Which side chains suit the N-terminal face of a Mor activator domain? Notes on a nanobody

The most distinctive residue of this site is the target's very first one: a methionine at the loose start of the chain, sitting right where the binder lands. Behind it are helices that offer greasy side chains, an asparagine and several acids. The target is the Mor transcription activator domain-containing protein from Lachnospiraceae, and the binder is a nanobody. Everything here, structures and outcomes alike, comes from computation; nothing has been measured at the bench.

Target sequence: MDNLTRLDNLLDMDPLLLMEHLRKEVDLRFPDGIDTETGKMEAVQMLNKAAAYVCYFKEMETLARITKRDRKRQGCGKEEFDRILGVEEVMEAYKRIAEMHYDAITRMLYTKKLMLEETRMLGKTV

Starting nanobody sequence: QVQLVETGGGLVQPGGSLKLSCAASGSTFFIGDMGWYRQAPGKQRELVATMTRSGSTESEDSVKGRFTISRDNAKNTVYLQMNSLKPEDTAVYYCNAENVGPSGEQYWGQGTQVTVSS

Folding the sequences together gives this model.
Amino acid sequence: MDNLTRLDNLLDMDPLLLMEHLRKEVDLRFPDGIDTETGKMEAVQMLNKAAAYVCYFKEMETLARITKRDRKRQGCGKEEFDRILGVEEVMEAYKRIAEMHYDAITRMLYTKKLMLEETRMLGKTV
Amino acid sequence: QVQLVETGGGLVQPGGSLKLSCAASGSTFFIGDMGWYRQAPGKQRELVATMTRSGSTESEDSVKGRFTISRDNAKNTVYLQMNSLKPEDTAVYYCNAENVGPSGEQYWGQGTQVTVSS
């Protein structure tokens, strides 16, 4: 699907309803645990999903911003301008949420790696 | 999850008309483009017509002027009015809908048979 076509479909939506429905569709859960290989694989899948969300939301934010400037130059009314601005703001908010989620899972994995390395070093030092 | 249900297929004589309907149900807020594809026996599935939520359309050249796509966004339903039907239009017609949200999924109906013969 063309990203301009996706944006065109989104710009007809009420930004408050868009935010409500994104809250339901965006799946940014934390893994139950990362002590097992299954848990680590689940965490990697969640990182990949969060990265994909960042890409989607960044592109939609950028396209909304460009469209907003173009429509203002063409003389759009205040109501249309405010709707596009609202969509841009929702996309920015969810981009930030997805980035924060990605960073949190990355820190969980890094912290676990440090704990395992410390345990190996303690076993050697005796 | 989204389900698409097609209706309106059948047998019709050359020059006749049919109207296909496709209703979407489930998590439908992010449905963007809706449209129709067809597959004749031994051929690849091909685009017939699509429509964005705002009403912009794209259609195959061989159906322009004969087929009209329309939709009711409140009902999440897309229609295909098929006029001046020809034997070459015989195919299984599939409804398609695209998710414009972050999941980016495509949805397909099970298809409805359209047969144009005397």

Residues are numbered sequentially along each chain shown, so the nanobody numbers follow no antibody scheme. In the starting model, CDR1 lays the binder's Phe29 and Phe30 against the target's Leu17, Leu18 and His21, while Asp33 hydrogen-bonds to Asn9 and touches Met1. CDR2 reaches Asn9 and Asp8 through Arg53 and Ser54. CDR3 places Val100 among Met1, Arg6, Asn9 and Leu10, and Pro102 among Leu22, Glu25, Tyr53, Tyr56 and Phe57. Each variant below is built on the working design, meaning the best one so far.

1. Grafting Ser56Arg/Asn99Ser onto the starting design is predicted to improve its grip on the target by a wide margin, so this pair becomes the working design. Ser56, in CDR2, has no steady contact; Arg56 forms a salt bridge with the target's Asp8. In CDR3, Asn99 gives up a hydrogen bond to Glu25, and Ser99 makes one to Arg6 through its backbone. Elsewhere, the binder's Arg53 gains a salt bridge with Asp12, and Glu98 gains a hydrogen bond to the backbone of Met1. A positive charge facing an acid probably helps, but the two mutations arrive together and can't be credited separately.

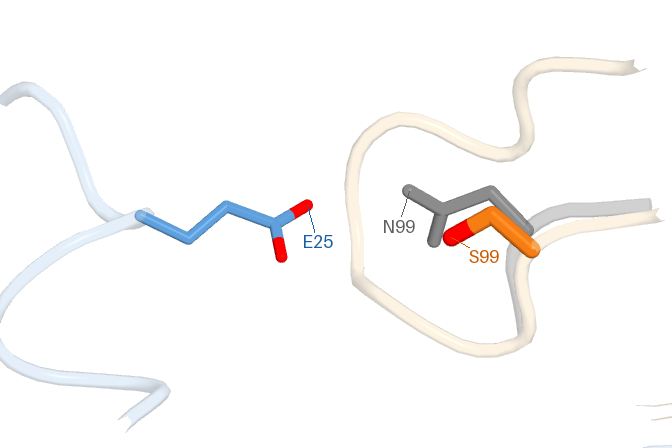
Close-up of Asn99Ser, with the old side chain in gray, the new one in orange and the target's Glu25 in blue. These views use one predicted model apiece and draw its polar contacts as dashes; the text follows the consensus of the predictions, so the two can differ.

2. Phe30Tyr/Gly32Lys makes predicted binding much weaker, and the working design stays as it is. Both positions are in CDR1. Phe30 sits against the target's Leu18, His21, Leu22 and Glu25, while Gly32 only grazes Asn9. With the pair in place, the model no longer settles on a placement it trusts, so there are no new contacts to read. Tyrosine's added hydroxyl may suit this largely greasy patch poorly, but the lysine could equally be at fault.

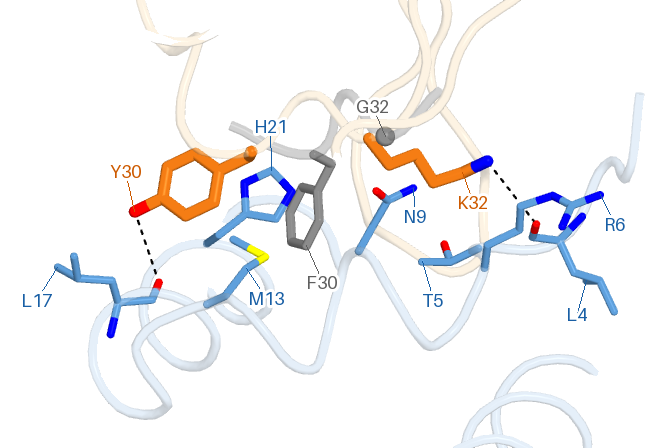
Close-up of Phe30Tyr/Gly32Lys, with the target's Leu4, Thr5, Arg6, Asn9, Met13, Leu17 and His21.

3. Following Glu98Tyr, this binder is expected to bind the target less tightly, and the mutation is dropped. Glu98, in CDR3, does two things in the working design: it packs against Met1 and hydrogen-bonds to that residue's backbone. Tyr98 keeps the packing but not the hydrogen bond, and Ser99 also loses its backbone hydrogen bond to Arg6. This is a single mutation, so the loss belongs to it. My inference is that aromatic bulk on Met1 doesn't make up for the missing polar contact.

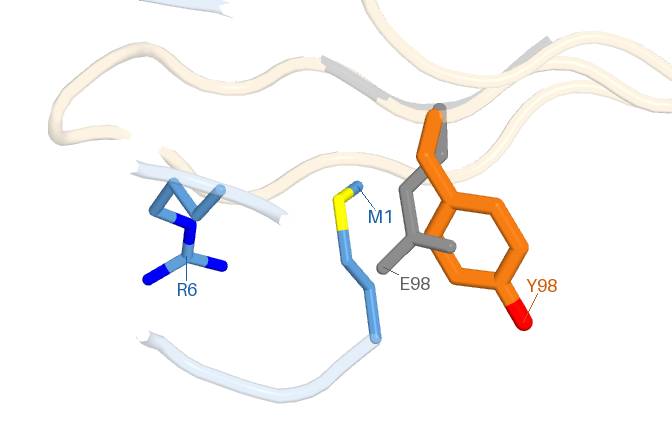
Close-up of Glu98Tyr, with the target's Met1 and Arg6.

4. With Arg53Phe/Glu98Ala in place, the binder appears, by prediction, to underperform the working design, which carries on unchanged. Arg53, in CDR2, packs on Asn9, Asp12 and Met13, hydrogen-bonds to Asn9 through its backbone and pairs with Asp12 in a salt bridge. Phe53 keeps only the packing on Asn9. Ala98 has no steady contact, and the hydrogen bonds from Asp33 to Asn9 and from Ser54 to Asp8 disappear too. A neutral phenylalanine can't replace arginine's charge beside an acid, which is a likely part of the cost, though this pair doesn't separate the two changes.

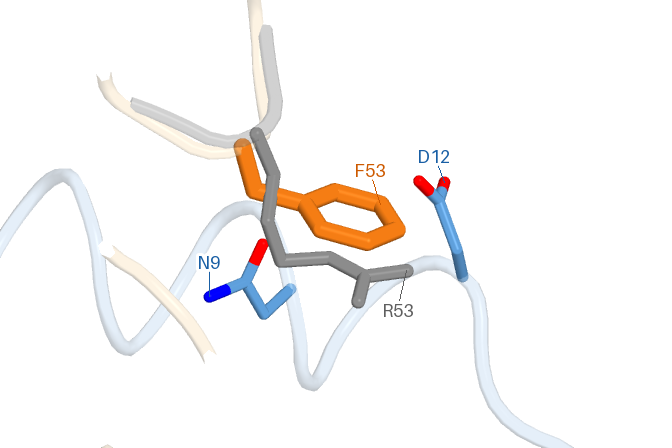
Close-up of Arg53Phe, with the old binder laid onto the new pose and the target's Asn9 and Asp12.

5. Grafting Phe29Trp/Ile31Asn onto the working design is predicted to loosen its grip on the target severely, so neither mutation is kept. Phe29, in CDR1, packs on the target's Met13, Leu17, Leu18 and His21; its neighbor Ile31 makes only slight contact with Met13. The model finds no dependable placement for the variant. That leaves no contacts to explain the drop, and no way to say which mutation matters more.

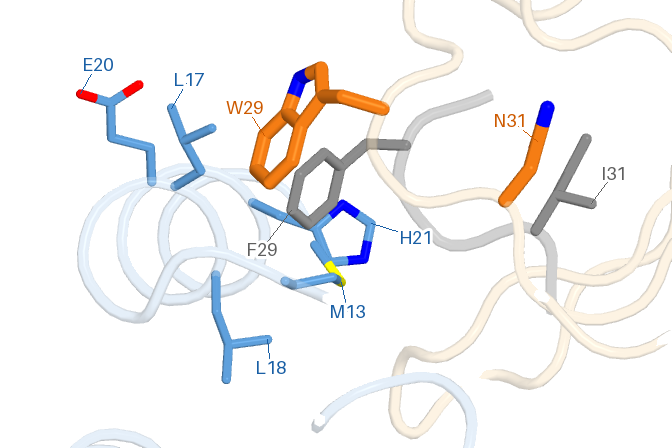
Close-up of Phe29Trp/Ile31Asn, with the target's Met13, Leu17, Leu18, Glu20 and His21.

6. Phe29Met/Pro102Ile makes predicted binding much weaker, and the working design stands. In CDR1, Met29 holds on to Leu17 but loses Met13, Leu18 and His21, while neighboring Phe30 lets go of Leu22 and Glu25 and picks up Leu17. In CDR3, Ile102 keeps all of Pro102's packing on Leu22, Glu25, Tyr53, Tyr56 and Phe57, and even adds a backbone hydrogen bond to Glu25. The thinner CDR1 packing may contribute, but the contacts don't settle why the drop is so large or which mutation drives it.

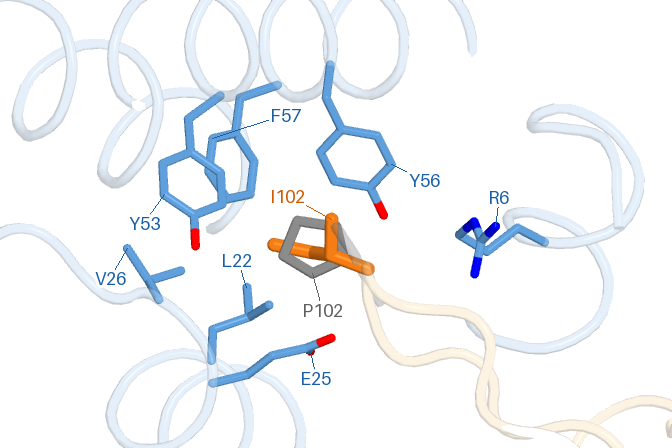
Close-up of Pro102Ile, with the target's Arg6, Leu22, Glu25, Val26, Tyr53, Tyr56 and Phe57.

7. Following Glu98Ala, this binder is predicted to bind the target less tightly, and Glu98 is retained. Here the alanine is tested alone. It gives up both the hydrogen bond to Met1's backbone and nearly all contact with that residue. Arg53 no longer packs on Asp12, and Ser99 loses its backbone hydrogen bond to Arg6. Alanine is simply too small and nonpolar to do glutamate's job, I'd infer. It may therefore account for part of the loss seen when it was paired with Arg53Phe.

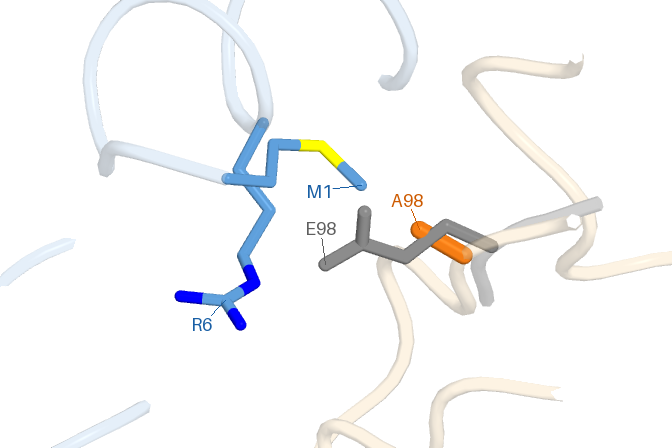
Close-up of Glu98Ala, with the target's Met1 and Arg6.

8. With Asp33Glu in place, the binder appears, by prediction, to underperform the working design, so Asp33 remains. Asp33, in CDR1, packs on the target's Met1 and hydrogen-bonds to Asn9. Glu33 carries the same charge on a longer side chain, yet it makes only marginal contact with either residue. Size is the likely problem: the extra length seems to cost the side chain its place between Met1 and Asn9.

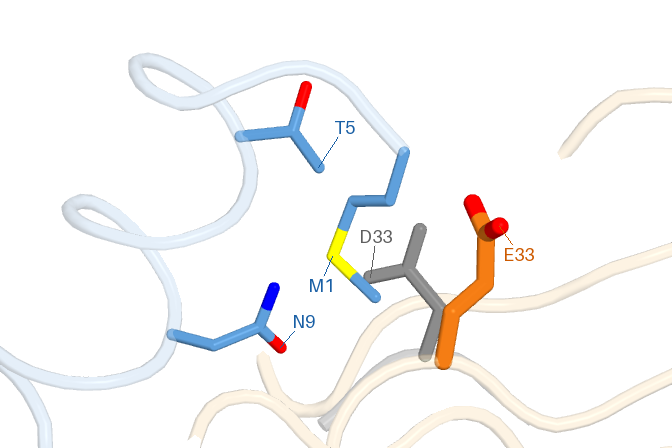
Close-up of Asp33Glu, with the target's Met1, Thr5 and Asn9.

9. Grafting Phe29Pro/Asp33Ser onto the working design is predicted to leave its grip on the target about unchanged, and the pair isn't carried forward. Pro29 has no steady contact, and Phe30 drops Leu18, Leu22 and Glu25. Ser33, however, keeps both the packing on Met1 and the hydrogen bond to Asn9. Thr52 gains a hydrogen bond to Asp8, and Val100 gains packing on Met13 and a backbone hydrogen bond to His21. These gains may offset the lost CDR1 packing, but the pair can't show how much each mutation contributes.

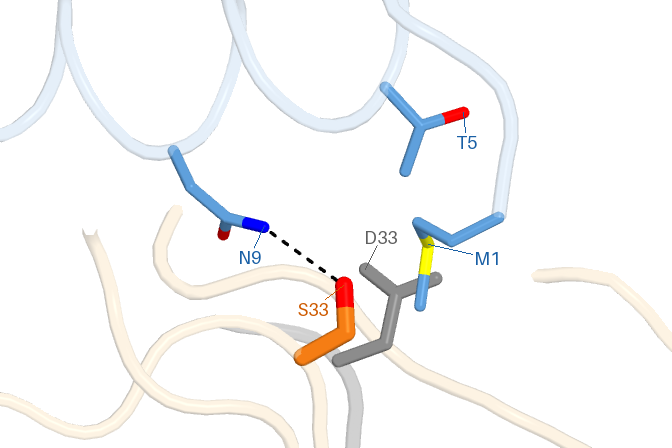
Close-up of Asp33Ser, with the target's Met1, Thr5 and Asn9.

10. Asp33Asn makes predicted binding stronger, and it joins the working design. The listed contacts are the same before and after: position 33 packs on Met1 and hydrogen-bonds to Asn9 either way. The contacts therefore don't explain the gain. What does change is charge, since asparagine is neutral and nearly the same size as aspartate, so a neutral side chain may simply suit this spot better.

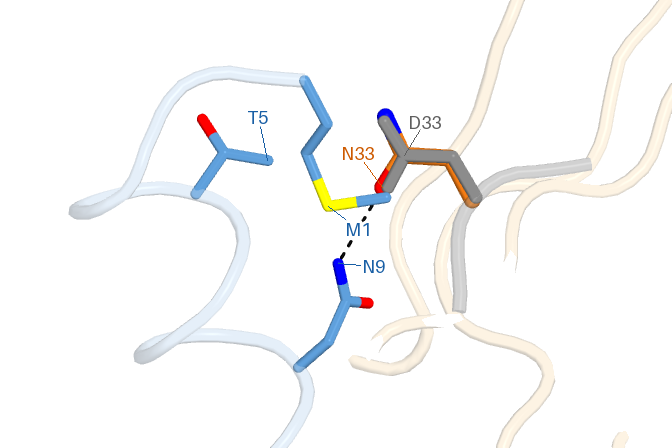
Close-up of Asp33Asn, with the target's Met1, Thr5 and Asn9.

11. Following Phe30Pro/Ile31Thr, this binder is predicted to bind the target far less tightly, and both mutations are discarded. Pro30 still packs on His21 and now touches Met13, but it loses Leu18, Leu22 and Glu25. Phe29 is disturbed as well, losing Met13, Leu17 and Leu18. Thr31 has no steady contact, where Ile31 had only a slight one. A new hydrogen bond from the binder's Asn73 to Asp12 doesn't rescue the variant. Proline lacks phenylalanine's broad aromatic surface, which probably matters here, though Ile31Thr comes along with it.

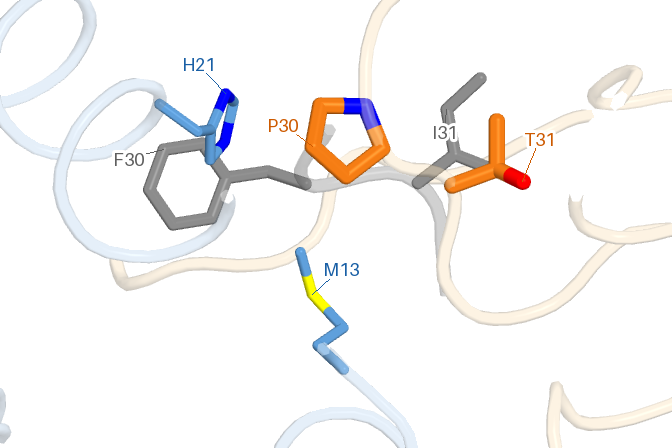
Close-up of Phe30Pro/Ile31Thr, with the old binder laid onto the new pose and the target's Met13 and His21.

12. With Phe30Tyr/Glu98Leu in place, the binder appears, by prediction, to fall far short of the working design, which is left alone. Phe30 is the CDR1 residue on Leu18, His21, Leu22 and Glu25; Glu98 is the CDR3 residue that packs on Met1 and hydrogen-bonds to its backbone. Leucine can't make that side-chain hydrogen bond, which may add to the loss. Again the model offers no trustworthy placement, so the contacts can't divide the blame.

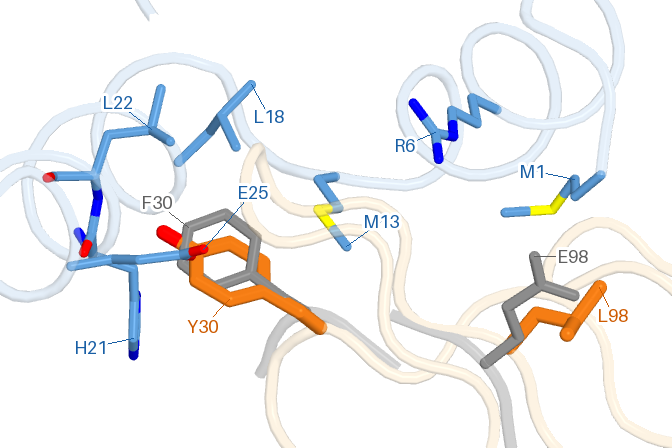
Close-up of Phe30Tyr/Glu98Leu, with the target's Met1, Arg6, Met13, Leu18, His21, Leu22 and Glu25.

13. Grafting Asn33Ser/Gly101Ala onto the working design is predicted to improve its grip on the target, and the pair is carried forward. Ser33 gives up the packing on Met1 but bonds to Asn9 twice over, once through its backbone. In CDR3, Gly101 makes only passing contact, while Ala101 packs on Glu25. Thr52 now packs on Asn9 and Val100 on Met13, though Phe30 loses Leu18. Alanine's small methyl group plausibly adds a little contact, but neither mutation is tested alone.

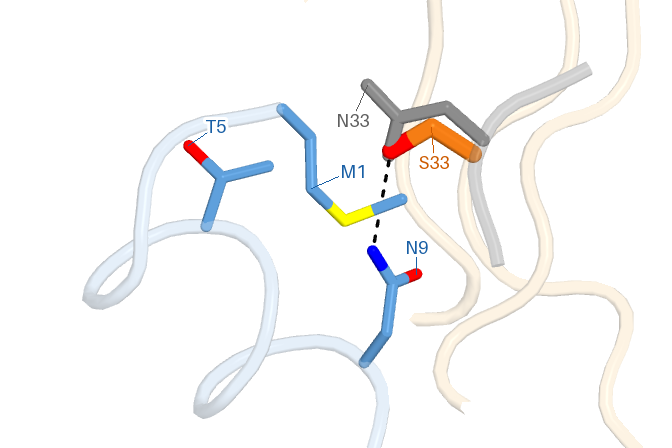
Close-up of Asn33Ser, with the target's Met1, Thr5 and Asn9.

14. Glu98Trp/Ala101Leu makes predicted binding weaker, and the working design keeps Glu98 and Ala101. Trp98 still packs on Met1 but loses the hydrogen bond to its backbone; Leu101 still packs on Glu25. Around them, Val100 loses Met1, Pro102 loses Leu22 and Ser103 loses its hydrogen bond to Glu25. Two larger side chains in one short loop may be disturbing their neighbors, though their effects can't be separated.

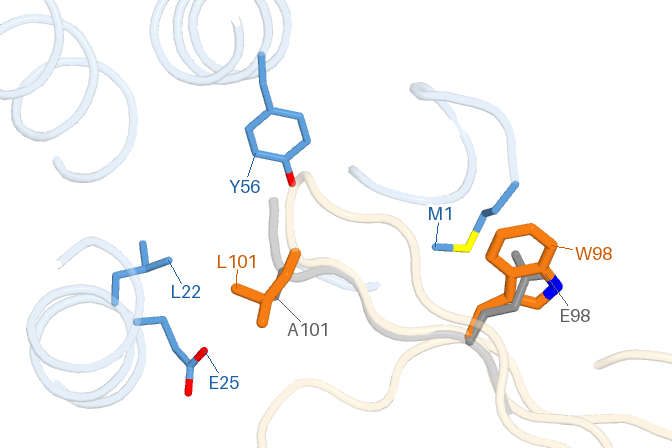
Close-up of Glu98Trp/Ala101Leu, with the target's Met1, Leu22, Glu25 and Tyr56.

15. Following Ser54His/Arg56Asn, this binder is predicted to bind the target far less tightly, and the pair is rejected. In CDR2, His54 packs on Asp8 but loses Ser54's hydrogen bond to it. Asn56 makes a hydrogen bond to Asp8, where Arg56 has by now only light contact with Thr5 and Asp8. On contacts alone this looks like a near-even trade, so they don't explain such a large drop. Losing arginine's positive charge near acids may be part of it.

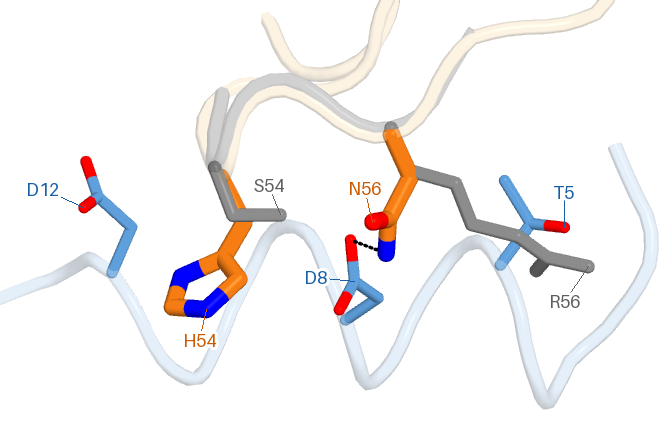
Close-up of Ser54His/Arg56Asn, with the target's Thr5, Asp8 and Asp12.

The best design overall is therefore the variant with Asn33Ser/Gly101Ala. Relative to the start it carries Asp33Ser/Ser56Arg/Asn99Ser/Gly101Ala, and it is predicted to bind far more strongly.

Final nanobody sequence: QVQLVETGGGLVQPGGSLKLSCAASGSTFFIGSMGWYRQAPGKQRELVATMTRSGRTESEDSVKGRFTISRDNAKNTVYLQMNSLKPEDTAVYYCNAESVAPSGEQYWGQGTQVTVSS

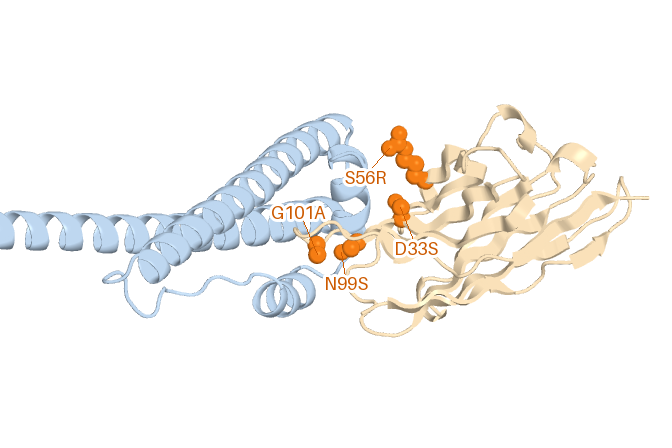
The whole final complex, with the target in pale blue, the binder in pale orange and the side chains that differ from the start as orange spheres.

So what does this target want from a binder? The predictions favor a small, neutral, polar side chain at position 33, facing Asn9. Asparagine beats aspartate in a clean test, serine does well in company, and the longer glutamate does worse. They also favor glutamate at 98, where it can both touch Met1 and hydrogen-bond to its backbone: alanine and tyrosine each lose out alone, and leucine and tryptophan do so in pairs.

Position 30 appears to want phenylalanine against His21, Leu22 and Glu25. Tyrosine and proline both go with large losses, though always beside a second mutation. Phe29 is less certain, because proline there breaks even alongside Asp33Ser, while tryptophan and methionine sit in pairs that fare far worse.

Near Asp8 and Asp12, the predictions favor arginine at 53 and 56, with a small serine at 54, but every test of these three involves a partner. The same caution covers Ser99, Ala101 and Pro102 in CDR3, where small side chains at 99 and 101 and the existing proline belong to the best design. What to avoid, as far as the predictions go, is extra length at 33, trading away Glu98 for bulk or grease, and stripping positive charge from the side that faces the aspartates.